Student: What surface does this antibody Fv cover on its target, a transamidase GatB domain protein from Bacilli?

Tutor: A mostly helical face, where nonpolar side chains and glycines lie among polar and charged residues. The complexes we discuss are models, so every structure and outcome is computed rather than measured.

Student: Here is the target: MAEEIQGQIDVLKRYMPAQMSEEEVVAIVKETIAEVGASSKADLGKVMGALMPKVKGKADGKLVNTTVQSLLG

And the starting binder: VH: QVQLQQSGGGLVQPGGSMKIFCAASGFTKIPEEMDWVRQSPEKGLEWVAEIYDFEDYVETYYAESVKGRFTITRDDSKSRMSLQMNSLRAEDTGIYYCSGDENDEDYWGQGTTVTVSS VL: DIQLTQTPLSLPVSLGDQASISCRSSQSLLLLGLENLLHWYLQKPGQSPKLLIYKASNRASGVPDRFSGSGSGTDFTLKISSVEAEDLGVYFCSQDKYDPTFGGGTKLEIK

Predicted complex (target, then binder):
Amino acid sequence: MAEEIQGQIDVLKRYMPAQMSEEEVVAIVKETIAEVGASSKADLGKVMGALMPKVKGKADGKLVNTTVQSLLG
Amino acid sequence: QVQLQQSGGGLVQPGGSMKIFCAASGFTKIPEEMDWVRQSPEKGLEWVAEIYDFEDYVETYYAESVKGRFTITRDDSKSRMSLQMNSLRAEDTGIYYCSGDENDEDYWGQGTTVTVSS
Amino acid sequence: DIQLTQTPLSLPVSLGDQASISCRSSQSLLLLGLENLLHWYLQKPGQSPKLLIYKASNRASGVPDRFSGSGSGTDFTLKISSVEAEDLGVYFCSQDKYDPTFGGGTKLEIK
Repeated sequence: MAEEIQGQIDVLKRYMPAQMSEEEVVAIVKETIAEVGASSKADLGKVMGALMPKVKGKADGKLVNTTVQSLLG
Repeated sequence: QVQLQQSGGGLVQPGGSMKIFCAASGFTKIPEEMDWVRQSPEKGLEWVAEIYDFEDYVETYYAESVKGRFTITRDDSKSRMSLQMNSLRAEDTGIYYCSGDENDEDYWGQGTTVTVSS
Repeated sequence: DIQLTQTPLSLPVSLGDQASISCRSSQSLLLLGLENLLHWYLQKPGQSPKLLIYKASNRASGVPDRFSGSGSGTDFTLKISSVEAEDLGVYFCSQDKYDPTFGGGTKLEIK
């Protein structure tokens, strides 16, 4: 009971109101990478700096970071 | 030889505070991505916190169970990461590992025990 | 949080046997249709975990080729083709597509 309820709360936190989908995150990450001219993980900080104003409060931050690293890798 | 060496830890009462450390040696610079992971018999391996530290960007992430109580910090001048743990609870008891990632290789410290008990 | 369920919890073997360990995720770990962000670790007694397989199927540096990983999405398998004494310990899967989580572990031990 308590563990199931906590699991439901955890899922809801990932899907907060106005939460971007994985597809939307991927799209905005690709756009931002192109915008700043990033080409490798050495550019991760540059990408994250430009990206965070666009996604803060709208997307899972860990998923955003993971997506950037995967695309720059 | 590249390695992560941990220090700190020990016994603390509930509600207390403790700081633990992870020193990088043999690295040109400490890894840009570093984590704290803890292990207990009751919960197994449990991620605690992560820091990304790139030249122009620093971001930290925390597990929900420690958010607001724990703070991860790094000091590049000392090649060291630390975890400040406040408002400690019995369920924070465990072995704390630091880990880092460099050149597709995974590095873990030796672990330090934190015991939160009256 | 993403739940990772490992089976079996204990796997007794004889040296030279094949071993197979399963990890099932509550959500897909496939990112971009390209990468599965599922990793395997071995923790030997008294030691910290050590990376064995990353991104479902890639062996970490220095890992013998008797270790292999497979699977995609939600179902993943670690295989050891011929168990050696140095392989004994606890195996964990982990994911870092989201906030990192770990499986409960599989203890590989001599029967």

Numbering runs sequentially along each chain. How do the heavy chain, HC, and light chain, LC, sit?

Tutor: HC CDR2 covers target L44, G45, M48 and M52 and reaches K62 and N65. LC CDR1 and CDR3 lie around target E22, V26, L63, T66, S70 and L71. Binder residues carry a chain label, and target residues have none. Each round is compared with the reference, the best design so far.

Student: With HC Y52A, LC L31I and LC K97F, how would the binder fare?

Tutor: Likely worse than the reference. HC A52 loses the tyrosine's hydrogen bonds to K62 and N65. LC F97 still meets L63 and bonds to T66 through its backbone, but cannot form a salt bridge with E22. LC I31 adds contact with S70, and the pose shifts. The lost polar bonds may explain it, though no mutation is isolated.

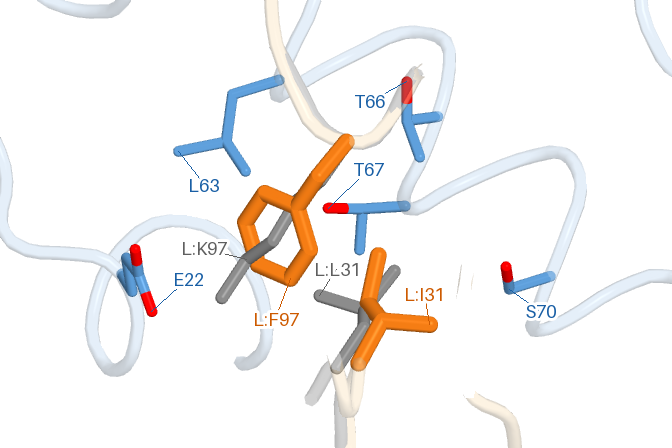
LC K97F and LC L31I near E22, L63, T66 and S70, with old side chains gray, new ones orange and target residues blue. Throughout, dashed lines are the polar contacts of just the one model drawn; the discussion ignores those that don't recur across predictions.

Student: Is the effect of HC Y57F with LC D99P positive, negative or null?

Tutor: Negative, by prediction. HC Y57 rests against G45, M48 and M52, while LC D99 grazes K62. The variant cannot be placed reliably, so its contacts are unknown. Removing a hydroxyl or constraining CDR3 with proline could be responsible.

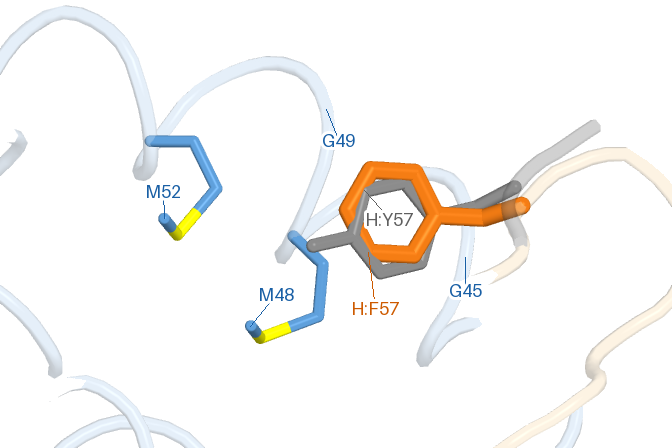
HC Y57F beside G45, M48, G49 and M52.

Student: Imagine a version differing only by LC Q27R and LC L31I. How would its affinity compare?

Tutor: Comparable predicted affinity. LC position 27 stays clear of the target, and LC I31 keeps the leucine's contact with T66 while adding T67. Either branched nonpolar side chain seems to fit.

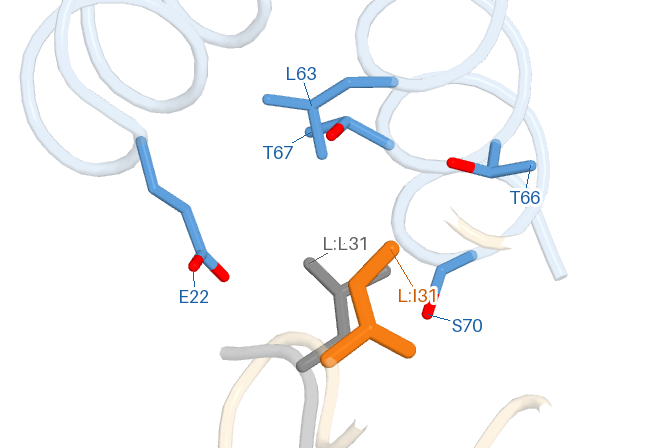
LC L31I beside T66 and T67, with E22, L63 and S70.

Student: Were the binder to carry LC L37Y, how would it fare?

Tutor: Likely better, and it becomes the reference. Both residues of this CDR1 position lie against T66, and the ring may cover it more fully. HC Y52 gains contact with L44 but loses its bond to K62 and its packing against N65, and LC E35 lets go of S70. The contacts alone don't explain the gain.

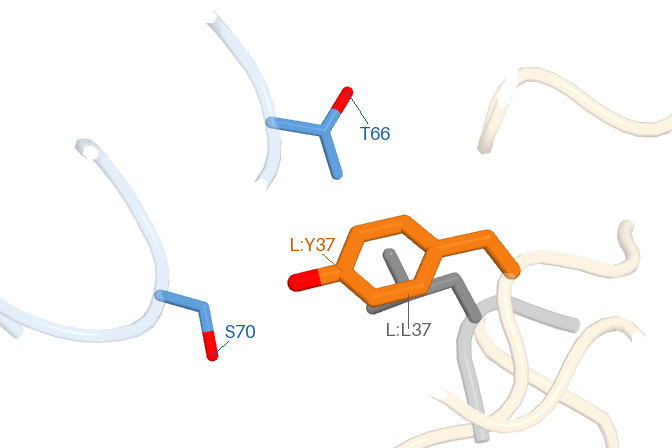
LC L37Y with T66 and S70.

Student: What is the effect of LC L34K with LC Y98A?

Tutor: Predicted positive, so both are carried forward. LC L34 only brushes S70, whereas the lysine donates a hydrogen bond to its backbone. LC A98 gives up most of the tyrosine's contact with D60 and L63, and LC K97 gains a backbone bond to T66. The new bonds may outweigh the lost packing.

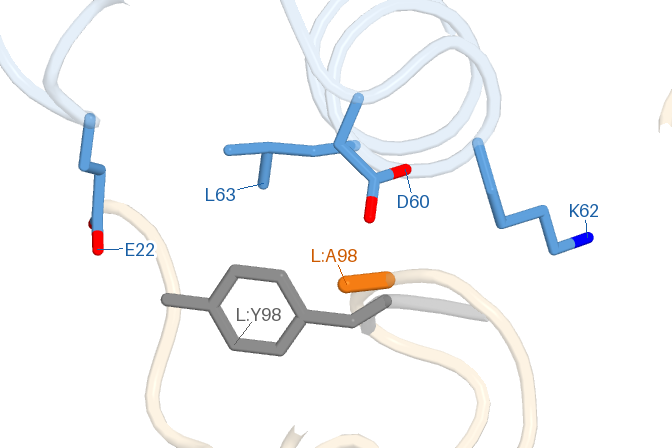
LC Y98A near E22, D60, K62 and L63.

Student: How would affinity compare with LC K34F and LC D96S?

Tutor: Lower than the reference, in the prediction. Phenylalanine has no side-chain donor for the S70 backbone, and LC S96 loses the backbone bond that the aspartate makes to T66. New contacts elsewhere, including HC Y61 bonding to N65, apparently don't compensate.

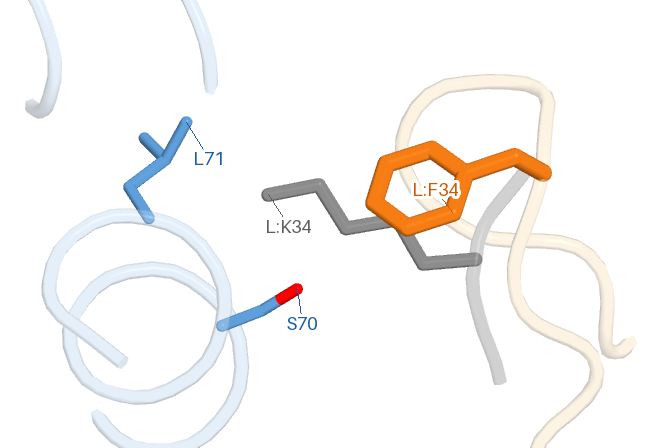
LC K34F beside S70 and L71.

Student: How would the binder fare with LC L32Y and LC A98W?

Tutor: Likely worse. LC Y32 keeps the leucine's contacts with V26 and L71, adding a hydrogen bond to K30 and a backbone bond to E22. LC W98 reaches D60 and L63, which alanine hardly does. These richer contacts leave the decline unexplained.

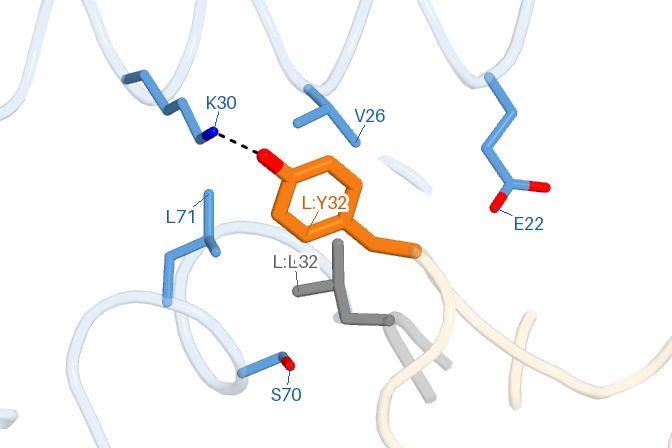
LC L32Y among E22, V26, K30, S70 and L71.

Student: Are HC Y57S, LC Y37R and LC A98E together positive, negative or null?

Tutor: Strongly negative, as modelled. Serine abandons the tyrosine's patch of G45, M48, G49 and M52. LC R37 still meets T66, but with a charged chain instead of a ring, and LC E98 puts negative charge beside D60. Lost nonpolar cover and repulsion are both plausible causes.

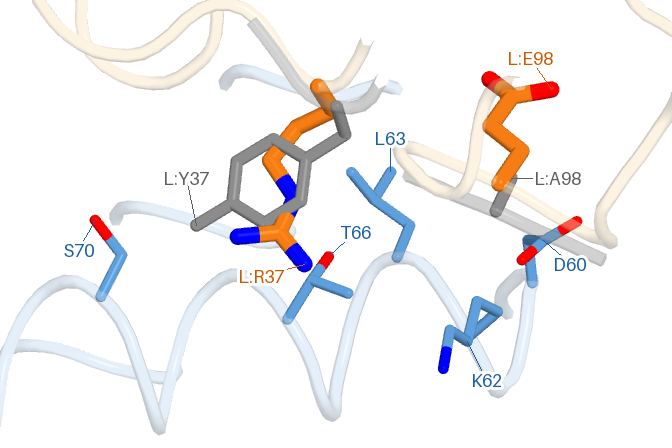
LC A98E and LC Y37R near D60, K62, L63, T66 and S70.

Student: Imagine HC Y57L, HC N103G and LC D99N. How would affinity compare?

Tutor: Higher predicted affinity, and all three enter the reference. LC N99 keeps the backbone bond to D60 and settles against it without the aspartate's like charge. HC L57 touches only M48, but HC F54 extends to M48 and N65, and HC Y52 bonds to Q69. HC position 103, in CDR3, makes no lasting contact either way. Relieved repulsion is a reasonable guess, but the credit can't be divided.

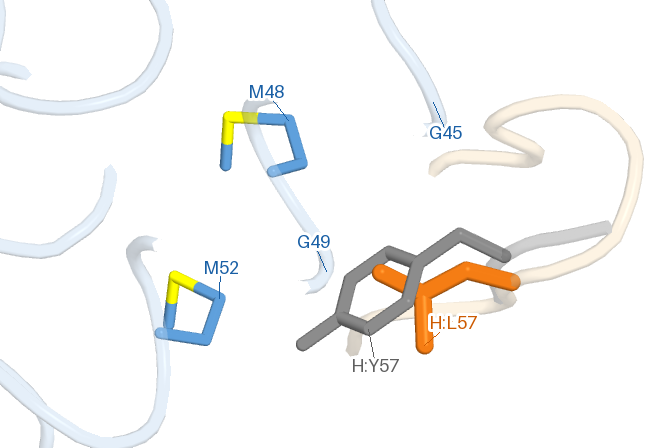
HC Y57L beside G45, M48, G49 and M52.

Student: How would HC Y52D fare?

Tutor: Likely on par, so the reference stands. The tyrosine leans on N65 and bonds to Q69; the aspartate bonds to N65 instead. HC E33 picks up Q69 while losing its salt bridge to K62. This polar network seems able to rearrange.

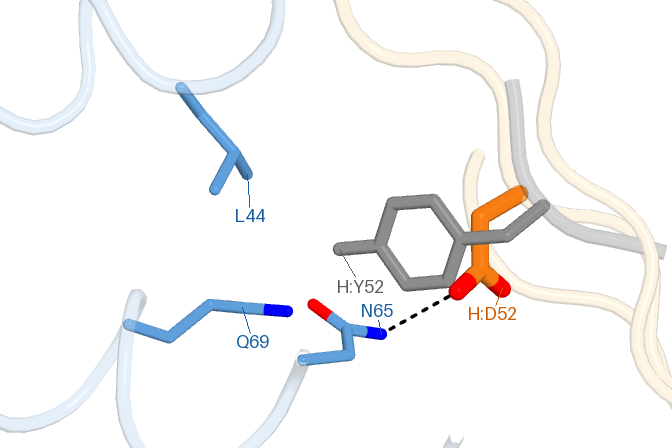
HC Y52D with L44, N65 and Q69.

Student: And the effect of HC E33R?

Tutor: Predicted null, with the reference unchanged. A salt bridge from CDR1 to K62 becomes a pairing of like charges, which ought to cost something. Perhaps water screens the pair, but the contacts don't explain the tolerance.

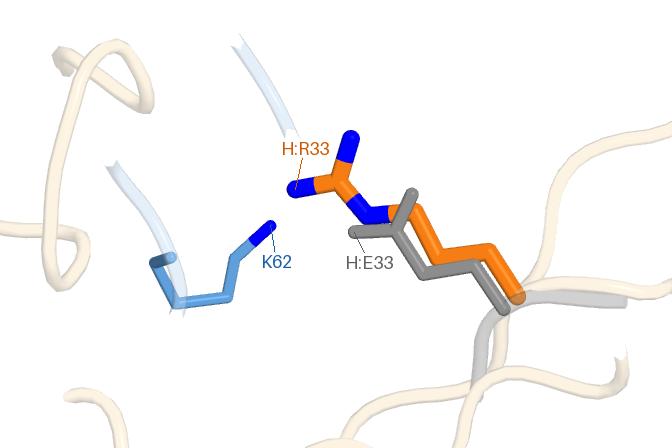
HC E33R beside K62.

Student: Suppose only LC K34V differs. How would affinity compare?

Tutor: Lower, by prediction. Valine loses the bond to the S70 backbone and falls out of contact. This isolates the lysine's value: leucine, phenylalanine and valine all lack a donor, so reaching that backbone near the helix's end probably matters.

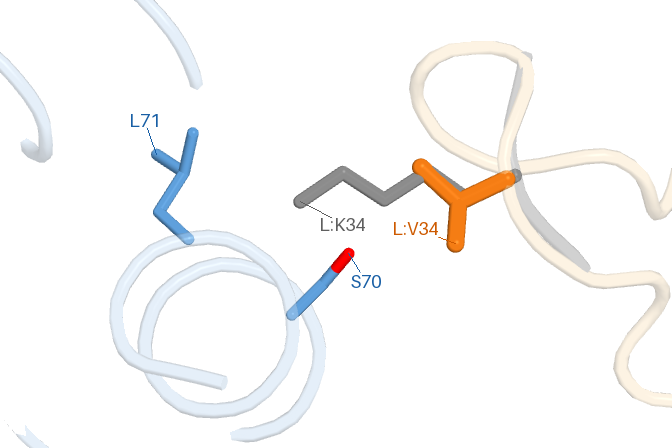
LC K34V with S70 and L71.

Student: Were the binder to carry HC D53K and LC A98Y, how would it fare?

Tutor: Likely on par, so neither is kept. HC position 53 stays off the target, and LC Y98 regains D60 and L63. HC E32 forms a salt bridge with K41, while HC F54 trades M48 and N65 for K41. Restoring tyrosine brings no evident penalty here, which suggests the earlier gain owes more to LC L34K than to LC Y98A.

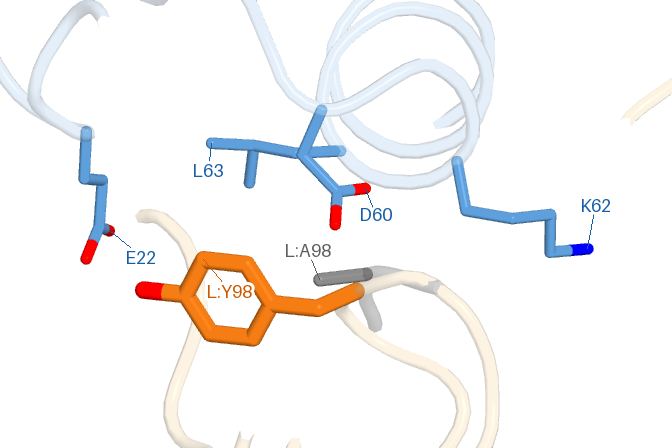
LC A98Y near E22, D60, K62 and L63.

Student: What is the effect of HC F54L, HC E59D and LC K97R?

Tutor: Strongly negative in the prediction. HC L54 keeps L44 and M48 but loses G45 and N65. The shorter HC D59 loses the salt bridge to K56 and most contact with M52. LC R97 retains E22 and T66 but leaves L63, and LC N99 releases D60. Conservative substitutions can apparently add up to a poor fit.

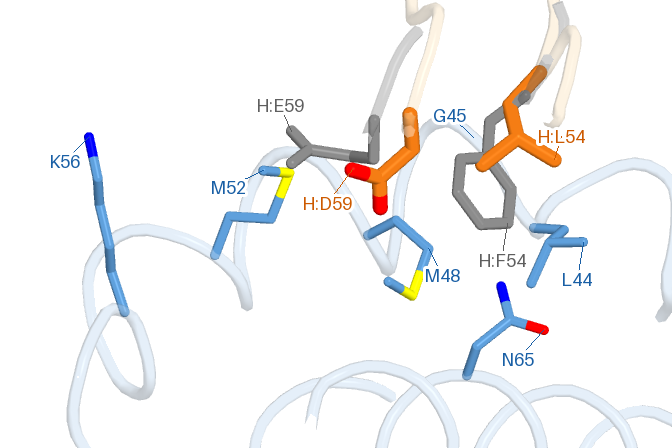
HC F54L and HC E59D among L44, G45, M48, M52, K56 and N65.

Student: Imagine HC F54Y, LC L31R and LC K97N. How would affinity compare?

Tutor: Much lower predicted affinity, with no dependable binding arrangement. The mutations add a hydroxyl at the largely nonpolar patch around L44, replace a leucine lying against E22 and T66, and remove the charge that pairs with E22. Any of these could contribute.

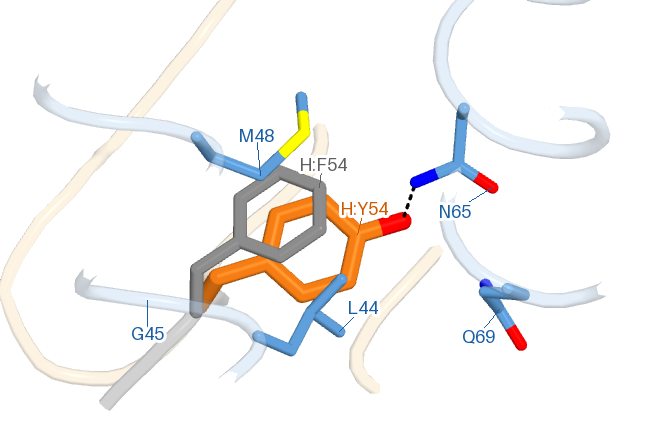
HC F54Y with L44, G45, M48, N65 and Q69.

Student: How would HC F54V with LC K97N fare?

Tutor: Likely far worse, and again the placement is uncertain. Valine is probably too small to span L44 to N65, and asparagine is short and uncharged where lysine pairs with E22 and crosses L63. The drop occurs even with LC L31 intact.

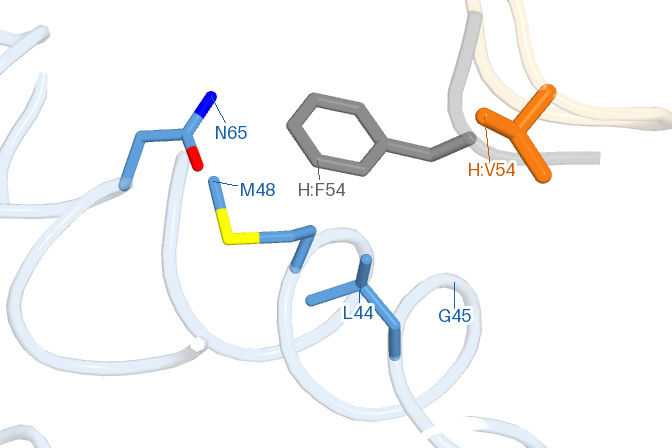
HC F54V laid onto the reference pose, with L44, G45, M48 and N65.

Student: Is LC L30H positive, negative or null?

Tutor: Predicted negative. Leucine and histidine both merely skim E22, and LC L31 gains contact with T67. That offers no explanation, though the shape of CDR1 might be affected.

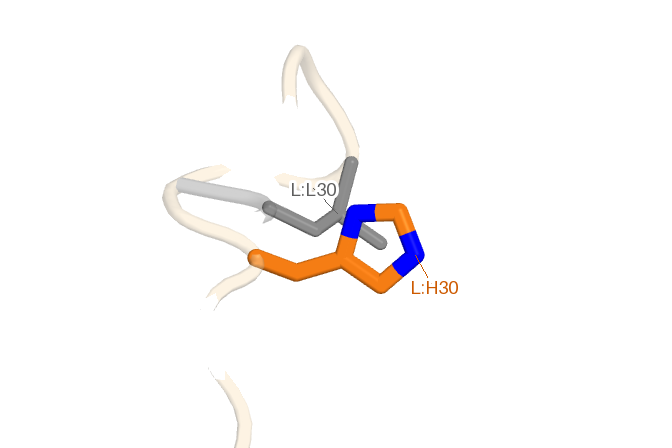
LC L30H, with no target residue near enough to be drawn.

Student: How would affinity compare with HC F54Y, LC K97Y and LC P100L?

Tutor: Far lower, as computed, and no trustworthy pose emerges. Besides altering the ring over L44 and G45, this removes the positive partner of E22 and the rigid proline against K62. HC F54 and LC K97 never change alone, so their separate contributions remain uncertain.

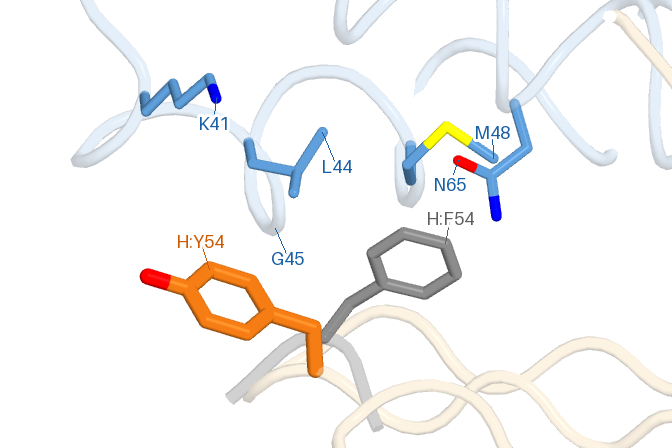
HC F54Y laid onto the reference pose, with K41, L44, G45, M48 and N65.

Student: Which design comes out best overall?

Tutor: The one with HC Y57L and N103G, plus LC L34K, L37Y, Y98A and D99N. It is predicted to bind far better than the start, with a confidently modelled interface.

Its sequence is: VH: QVQLQQSGGGLVQPGGSMKIFCAASGFTKIPEEMDWVRQSPEKGLEWVAEIYDFEDLVETYYAESVKGRFTITRDDSKSRMSLQMNSLRAEDTGIYYCSGDEGDEDYWGQGTTVTVSS VL: DIQLTQTPLSLPVSLGDQASISCRSSQSLLLLGKENYLHWYLQKPGQSPKLLIYKASNRASGVPDRFSGSGSGTDFTLKISSVEAEDLGVYFCSQDKANPTFGGGTKLEIK

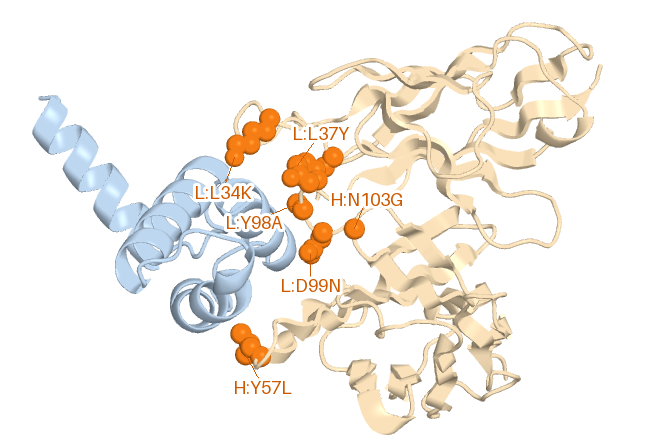
The whole final complex, with the target pale blue, the binder pale orange and side chains that differ from the start as orange spheres.

Student: So what does this target want from a binder?

Tutor: The predictions favor tyrosine at LC 37 against T66 and lysine at LC 34 reaching the S70 backbone, each supported by a single mutation. Combined mutations suggest keeping HC F54 over L44, G45 and M48, LC K97 between E22 and L63, and the long acidic HC E59 beside K56. They also favor leucine at HC 57 against M48 and neutral asparagine at LC 99 beside D60. HC E50 pairs with K62, though it is never varied.

HC 33 and HC 52 tolerate the substitutions tried alone, and LC 98 seems to accept alanine or tyrosine. The predictions argue against nonpolar residues at LC 34, histidine at LC 30 and, less certainly, acids near D60, serine at HC 57 and replacing HC F54 and LC K97 together. Extra bulk that merely adds contacts brings no dependable predicted gain.